# Nanobody design against a putative pterin-4-alpha-carbinolamine dehydratase

The target was a putative pterin-4-alpha-carbinolamine dehydratase from Roseobacteraceae.

Target sequence, possibly one domain of the protein: MTESHSQSDLLDHKDLLAHMPKGWTLSETKDEMSKTFEFANFASAFGWMTHVALVSEKMNHHPQMLYTYRIVEATLTTHDAGGLTQKDIKLAHTMNEAAGHA

Starting nanobody, numbered sequentially rather than by an antibody scheme: EVQLVESGGGLVQAGGSLRLSCAASGRTSGIKQEGWFRQAPGKERTFVARILLTRGSTYYADSVKGRFTISRDNAKNTVYLQMNSLKPEDTAIYYCAAKVKKNGFRSTAYWGQGTQVTVSS

In silico complex, binder last:
Amino acid sequence: MTESHSQSDLLDHKDLLAHMPKGWTLSETKDEMSKTFEFANFASAFGWMTHVALVSEKMNHHPQMLYTYRIVEATLTTHDAGGLTQKDIKLAHTMNEAAGHA
Amino acid sequence: EVQLVESGGGLVQAGGSLRLSCAASGRTSGIKQEGWFRQAPGKERTFVARILLTRGSTYYADSVKGRFTISRDNAKNTVYLQMNSLKPEDTAIYYCAAKVKKNGFRSTAYWGQGTQVTVSS
Repeated sequence: MTESHSQSDLLDHKDLLAHMPKGWTLSETKDEMSKTFEFANFASAFGWMTHVALVSEKMNHHPQMLYTYRIVEATLTTHDAGGLTQKDIKLAHTMNEAAGHA
Repeated sequence: EVQLVESGGGLVQAGGSLRLSCAASGRTSGIKQEGWFRQAPGKERTFVARILLTRGSTYYADSVKGRFTISRDNAKNTVYLQMNSLKPEDTAIYYCAAKVKKNGFRSTAYWGQGTQVTVSS
């Protein structure tokens, strides 16, 4: 474990609304966010996941991904903090940028 | 399925205290976390506090930190919110929620009916 999180890292609801990356949906309990990415084909989806995996490892912050062919459902949370932190926001932006979603 | 019933709301003067309870029934063995949320008139429902059942870790919104305490009685399947040093801005309907892991790794949230807390100045 390279980095731990405390409750002080938690984003409150106002901060989440102000910084929510495009296309991401906040869960009802406000501790997770998710987005579904669809790619043209298997190779594009897998390449995108590989890129995200390398970034995730460098950040020591890893998403849940449910992969089916050319569709990836991504879910982000920071378990150590009990909710969403800036690391979730940063990784979500990276996922969007790599998929060309801005 | 999980049913949640809140109680303990009411009218209290600023500076006072209230203790909310949320009793869980039904298929409670799958509950992974519980929490309290509140909704003031005309506002979105916002996070207040949560407790993770596996480790007992607690988390609070900045606006209530140091004044509110979440706790759980595992034997009674009941979560509590002790609210001290209440302020008029704490006036809201308070909702209990439980998050249950179902069908592999997806989660479902169950909500109580809400209990009114009114803090008069």

All structures and effects on binding here are a model's predictions, presumably reasonable guesses but never measured.

## CDR2 and the target's Asp31 and Gly82

Trial 1 changed the nanobody with Arg50Leu, Arg55Glu, Tyr59Arg and Arg106Glu. The predicted effect was strongly negative, and the model could no longer place the binder reliably. In the baseline, Arg50 formed a salt bridge with target Asp31 and hydrogen-bonded to the backbone of target Thr29 and Gly82, which leucine's side chain cannot do. Tyr59 lay against target Gln7, Ala81 and Gly82, while Arg106, in CDR3, paired with target Glu73. Only Arg55 had no regular partner.

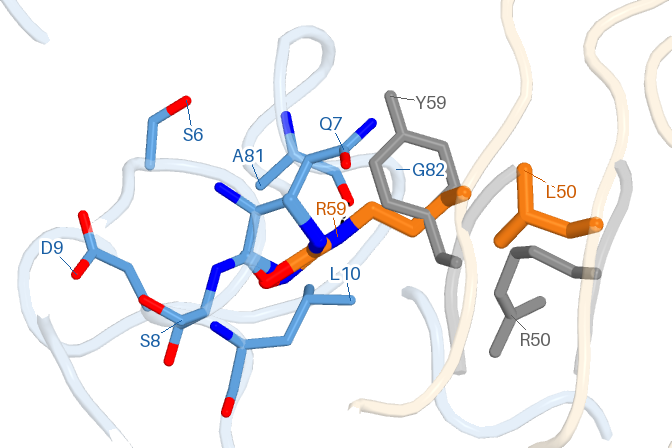
Tyr59Arg and Arg50Leu near target Gln7, Ala81 and Gly82, with old side chains gray, new ones orange and target residues blue. Dashes in these pictures mark polar contacts in a single prediction; the description keeps to bonds found in a majority of the models.

Trial 2 combined Arg50Leu, Tyr59Ser and Arg106Gln, also with a large negative predicted effect. No dependable pose emerged. Glutamine avoided putting an acid beside target Glu73, but it could not form a salt bridge, and serine offered little of tyrosine's packing surface.

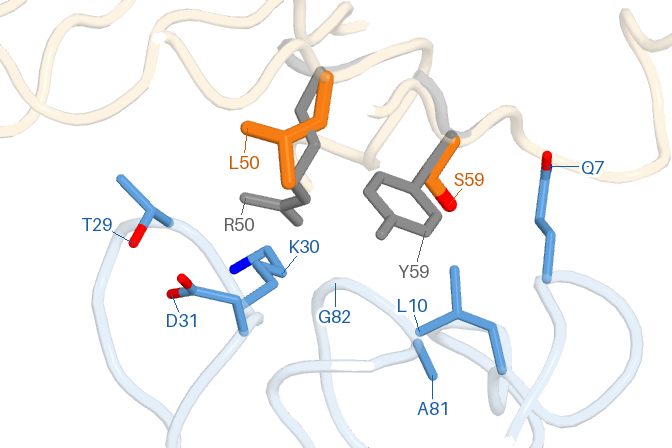
Tyr59Ser and Arg50Leu overlaid on the baseline pose, near target Gln7, Asp31 and Gly82.

Trial 3 made Arg50His, Arg55Thr and Tyr59Leu. The prediction was sharply negative and the binder's placement uncertain, even with Arg106 intact. Histidine is shorter than arginine and mostly neutral, so it probably suited target Asp31 poorly. Leucine kept position 59 hydrophobic but gave up the flat ring.

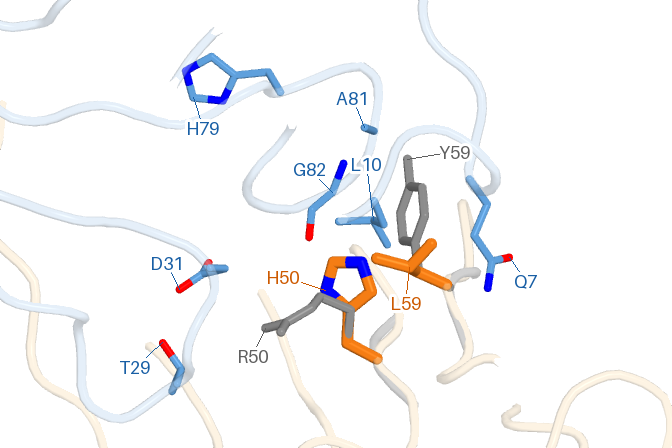
Tyr59Leu and Arg50His overlaid on the baseline pose, near target Thr29, Asp31 and Ala81.

For trial 4, with Arg50Lys, Arg55Leu and Thr58Gly, the predicted effect was negative, though less severe. The pose was again unresolved. Thr58 had only grazed target Gln7, and Tyr59 remained. Lysine preserves the charge at position 50, but may be unable to reach the acid and the backbone together, as arginine's branched tip did.

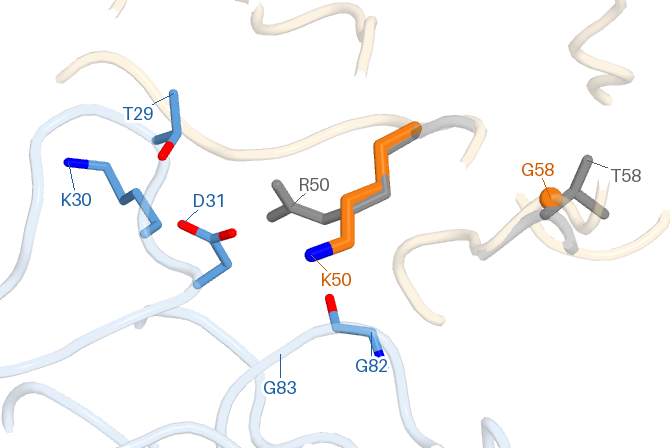
Arg50Lys and Thr58Gly overlaid on the baseline pose, near target Thr29, Asp31 and Gly82.

Arg50Lys returned in trial 5 alongside Thr58Ala, Tyr59Arg and Arg106Lys, for a strongly negative predicted effect. Both arginines that paired with target acids had become lysines, yet no convincing complex formed. Charge alone was apparently insufficient, although losing the ring at position 59 could also account for the result.

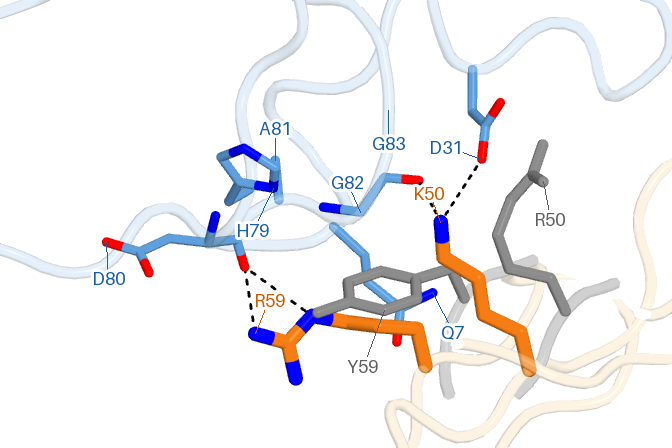
Tyr59Arg and Arg50Lys near target Gln7, Asp31 and Gly82.

Trial 6 introduced Arg50Glu, Leu52Val, Tyr59Ile and Ala109Ser. Its predicted effect was heavily negative, with no settled pose. Leu52 had merely brushed target His79, as Ala109 had target Glu28 and Thr29. Likelier causes were the missing ring and a glutamate that would repel target Asp31.

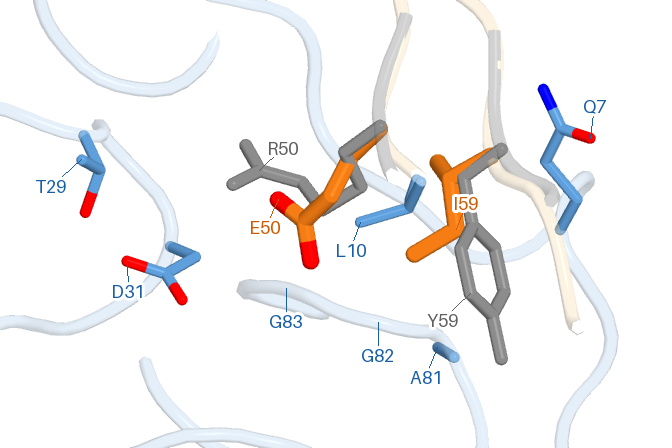
Tyr59Ile and Arg50Glu overlaid on the baseline pose, near target Gln7, Asp31 and Gly82.

Trial 7 brought Leu52Tyr, Thr58Asn, Tyr59Asn and Arg106His, and the prediction turned strongly negative. Keeping Arg50 did not secure the pose. Small, polar asparagine would cover little of target Ala81 and Gly82, histidine would pair poorly with target Glu73, and the bulkier residue at 52 may have added strain.

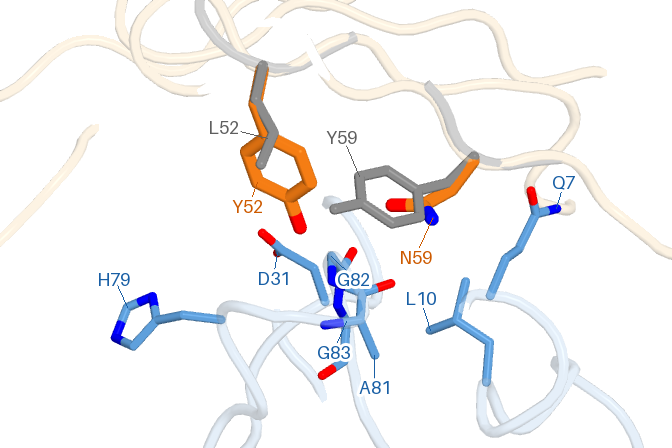
Tyr59Asn and Leu52Tyr overlaid on the baseline pose, near target Gln7, His79 and Ala81.

In trial 8, Arg50His, Arg55Thr and Tyr59Gln had a large negative predicted effect. This variant differed from trial 3 only at position 59 and was likewise left without a reliable placement. Glutamine could in principle replace Tyr59's hydrogen bond to the backbone of target Asp80, but it rescued this combination no better than leucine.

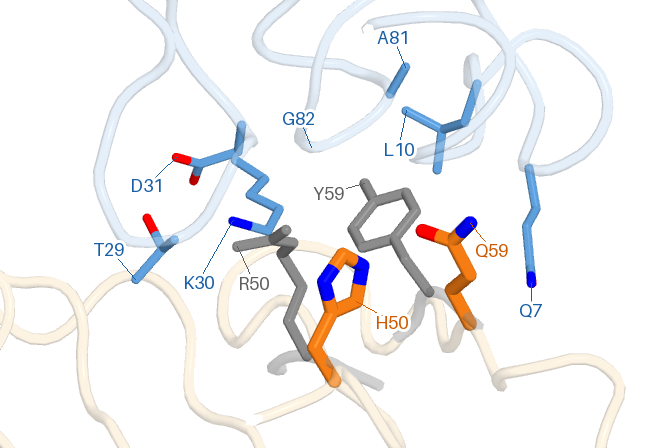
Tyr59Gln and Arg50His near target Gln7, Asp31 and Gly82.

Trial 9 tested Arg50Thr, Arg55Leu, Tyr59Ile and Ala109Val. The predicted effect was again strongly negative and the docking uncertain. Threonine is probably too short to span the target's Thr29, Asp31 and Gly82, and branched isoleucine cannot lie flat as a ring does.

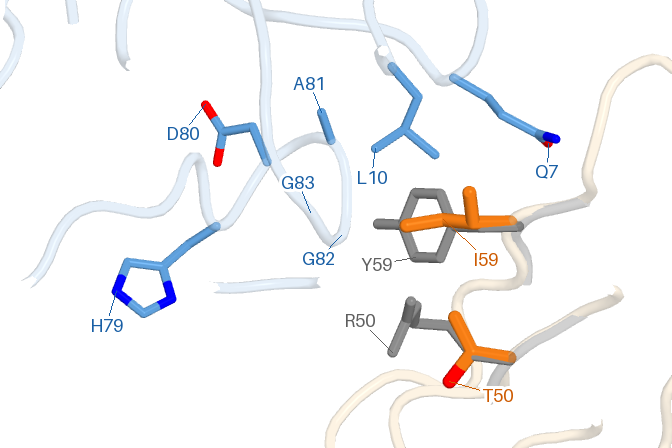
Tyr59Ile and Arg50Thr overlaid on the baseline pose, near target Gln7, Ala81 and Gly82.

## The target's acidic loop and the patch around His79

Trial 10 consisted of Arg55His, Lys99Tyr and Arg106Leu. The prediction was very negative, and the model found no trustworthy pose despite retaining both Arg50 and Tyr59. Lys99 had formed salt bridges with target Asp31 and Glu32. Neutralizing it together with Arg106 presumably left the target's acids without partners in CDR3.

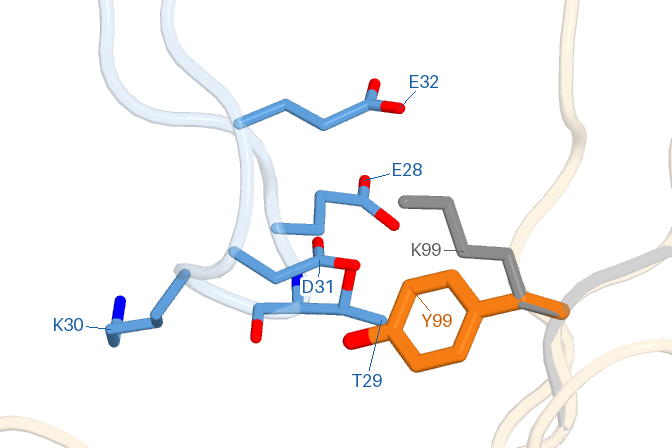
Lys99Tyr overlaid on the baseline pose, near target Asp31 and Glu32.

Trial 11 made Thr54Asp, Arg55Asn and Tyr59Phe, with a positive predicted effect. Positions 54 and 55 had lacked steady contacts. Now Asp54 hydrogen-bonded to target His79, Asn55 lightly touched it, and the unchanged Leu52 packed against it. Phe59 gave up the hydrogen bond to target Asp80 but rested against that residue, as well as target Gln7, Ala81 and Gly82. This suggested that the ring mattered more than its hydroxyl, though no single change could be credited. All three entered the baseline.

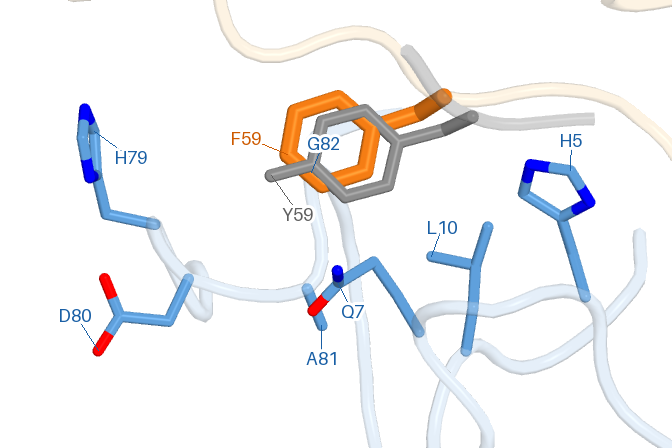
Tyr59Phe near target Gln7, Asp80, Ala81 and Gly82.

From that new baseline, trial 12 tried Arg50Ser, Phe59Asn, Ala97Asn and Lys99Tyr. The predicted effect was strongly negative, with no clear binding pose. Ala97 had made only glancing contact with target Thr29. The other changes removed the ring and both positive charges facing target Asp31, probably too much for the new His79 contacts to offset.

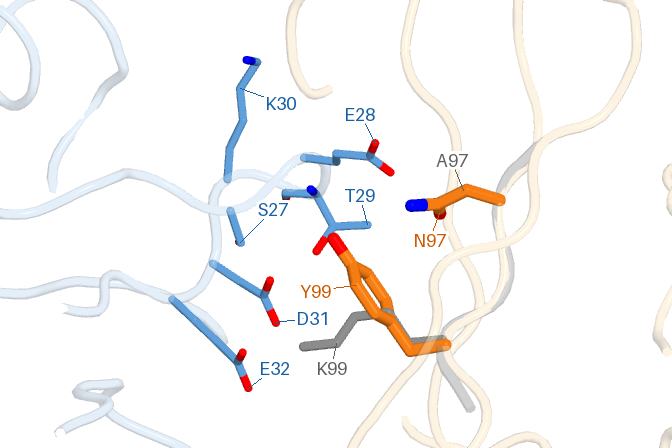
Lys99Tyr and Ala97Asn overlaid on the baseline pose, near target Thr29, Asp31 and Glu32.

## CDR3, the target's Leu66 strand and the neighboring contacts

Gln33Met, Ser57Asn, Gly104Tyr and Phe105Gly made up trial 13, whose predicted effect was positive. Tyr104 packed against target Leu66, which Gly104 had not contacted, taking over from the ring of Phe105. Gly105 kept the backbone hydrogen bond to target Gln64, and Arg106 also settled against target Leu66. In CDR1, Met33 traded glutamine's hydrogen bond to target Asp31 for packing on target Thr29, while position 57 stayed out of steady contact.

The added nonpolar packing may explain the gain, which came even though Arg50 lost its salt bridge and Lys99 shifted its packing from target Thr29 to Glu32. All four changes were carried forward.

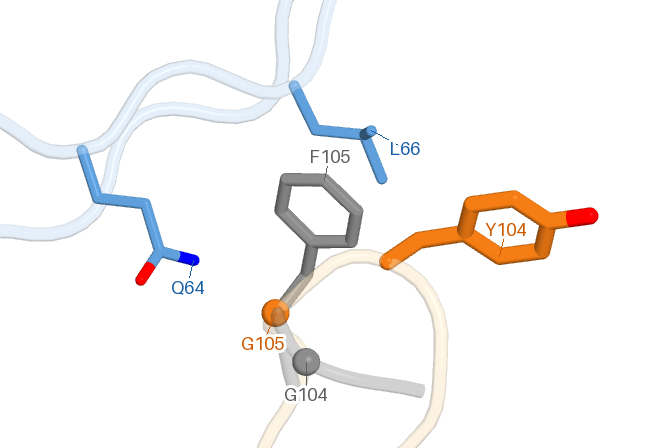
Phe105Gly and Gly104Tyr beside target Gln64 and Leu66.

Trial 14 introduced Phe59Trp, Arg106Phe and Ala109Tyr. The predicted effect was strongly negative, and the binder moved into a different pose. Trp59 left the patch around target Ala81 for target Leu10 and Asp12. Phe106 lay against target Gln64, without arginine's contacts to target Leu66 and Glu73. Tyr109 gained packing on target Thr29 and a hydrogen bond to target Asp31, but Met33 lost its hold on target Thr29, and framework Glu44 let go of target His13. The rings may have been too bulky for the original fit.

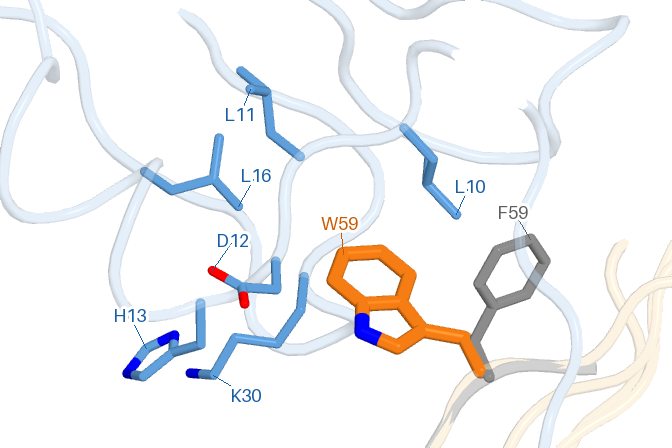
Phe59Trp near target Leu10 and Asp12, with the old binder overlaid on the new pose.

## CDR2 at His79 and CDR3 at Glu32

Trial 15 made Leu52Ile, Asp54Glu and Phe59Leu, for a large negative predicted effect. Although chemically conservative, these changes left the binder without a well-defined position. Different branching at 52 and a longer acid at 54 could both have disturbed the fit to target His79, while position 59 again lost its ring. Shape seemed to matter beyond chemical class.

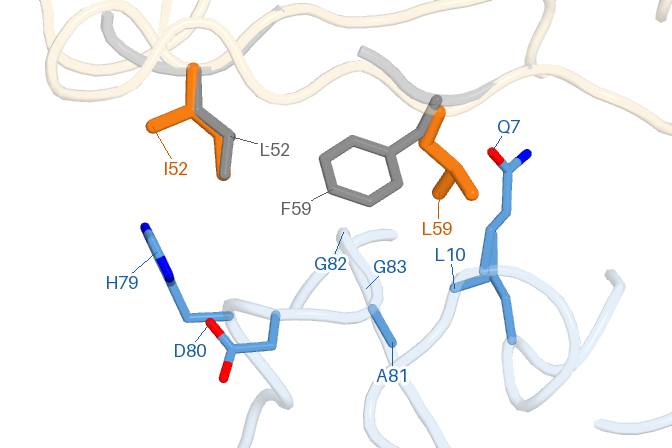
Phe59Leu and Leu52Ile overlaid on the baseline pose, near target Gln7, His79 and Ala81.

With Glu34Leu, Leu52His, Leu53Met and Ser107Thr in trial 16, the prediction was positive. His52 kept leucine's packing against target His79 and added a hydrogen bond, as its polar ring allows. Thr107 hydrogen-bonded to target Glu32, which serine had only skimmed. Arg50 regained its salt bridge to target Asp31, and Ala109 packed on target Glu28. Positions 34 and 53 had no steady target contact before or after, so any contribution from them was presumably indirect. This variant became the baseline.

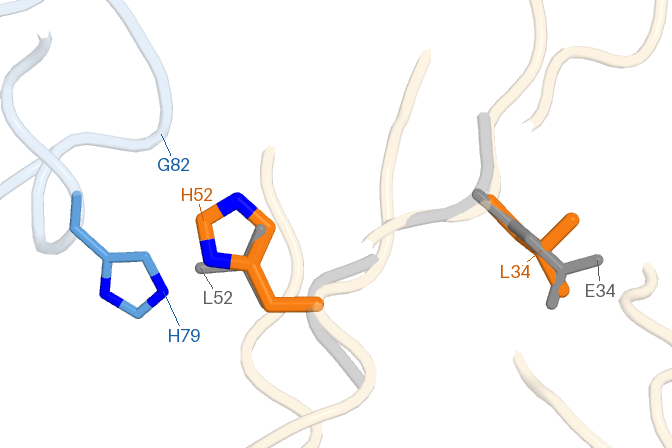
Leu52His and Glu34Leu, shown with target His79 and Gly82.

Trial 17 applied His52Met, Met53Leu, Phe59Tyr and Lys101Pro, and the predicted effect was negative. Met52 only grazed target His79, losing histidine's hydrogen bond and close packing. Tyr59 neither packed on target Asp80 nor recovered its original hydrogen bond there. Arg50's salt bridge also disappeared, and binder Asp62 came near the like-charged target Asp12. Positions 53 and 101 remained away from the target, so a looser CDR2 fit was a plausible cause.

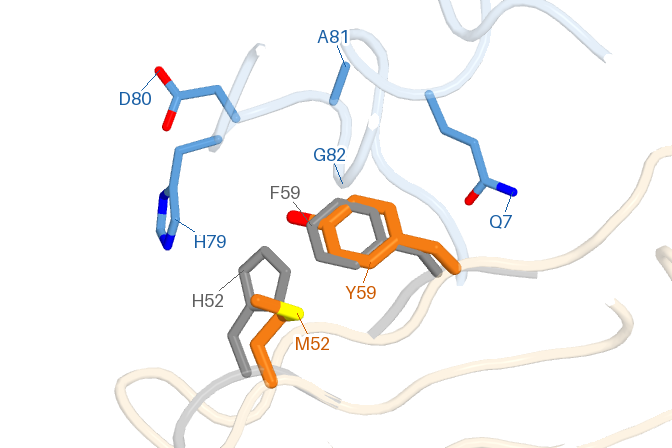
Phe59Tyr and His52Met near target Gln7, His79 and Asp80.

## The charged center and the edges of CDR1 and CDR3

In trial 18, the changes were Arg50Ser, Ala97Gln and Arg106Asn. A strongly negative prediction followed, with no credible pose. Short neutral side chains could not reproduce the salt bridges to target Asp31 and Glu73, and glutamine may have crowded target Thr29. Keeping Phe59 and the contacts accumulated around target His79 was not enough.

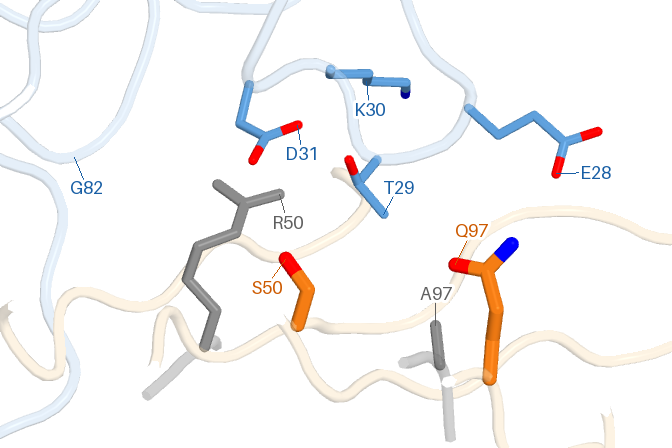
Arg50Ser and Ala97Gln near target Thr29, Asp31 and Gly82.

Trial 19 combined Lys32Glu, Asn55Arg, Asn103Arg and Gly105Phe. The predicted effect was strongly negative. Phe105 barely reached target Gln64, losing the backbone hydrogen bond, and position 55 lost its light touch on target His79. Elsewhere, Met33 came off target Thr29, and the hydrogen bonds from Arg50 to target Gly82 and from His52 to target His79 vanished.

Binder positions 32 and 103 had no steady contacts either way, and the local contacts did not explain such widespread loosening. Phe105 had supported the bond to target Gln64 earlier, so it may have been a poor fit only with its new neighbors, including Tyr104.

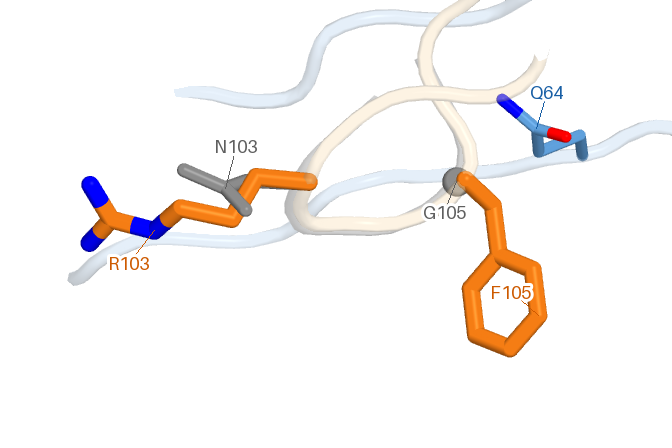
Gly105Phe and Asn103Arg, shown with target Gln64.

## The complete interface

The best design came from trial 16 and carried the changes from trials 11, 13 and 16. It was predicted to be far better than the start, with moderate confidence in its interface.

Final nanobody: EVQLVESGGGLVQAGGSLRLSCAASGRTSGIKMLGWFRQAPGKERTFVARIHMDNGNTFYADSVKGRFTISRDNAKNTVYLQMNSLKPEDTAIYYCAAKVKKNYGRTTAYWGQGTQVTVSS

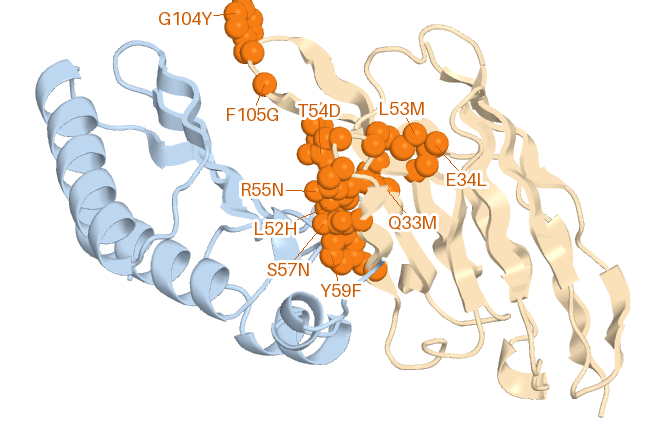
The whole final complex, with the target pale blue, the binder pale orange and side chains that differ from the start as orange spheres.

The predictions favor long, positively charged binder side chains facing the target's acids: Arg50 at Asp31 and the nearby backbone, Lys99 at Asp31 and Glu32, and Arg106 at Glu73. Every variant that replaced one of these fared worse, even with lysine for arginine, although other changes always came along.

They also favor a flat, medium-sized ring at binder position 59 against target Gln7 and Asp80 to Gly82. Phenylalanine featured in the best designs and tyrosine was workable, whereas nonaromatic residues and tryptophan appeared only in much poorer variants. Target His79 seems to want close hydrogen-bonding partners, supplied by the binder's His52 and Asp54.

Around that core, the favored binder has Tyr104 on target Leu66, Gly105 bonding through its backbone to target Gln64, and Thr107 bonding to target Glu32. Nonpolar Met33 and Phe37 cover target Thr29, small Ala109 and framework Trp111 meet target Glu28, and framework Glu44 reaches target His13. The predictions argue against removing the central positive charges, bringing acids near the target's own, and adding several bulky rings at once to an interface that already fits closely.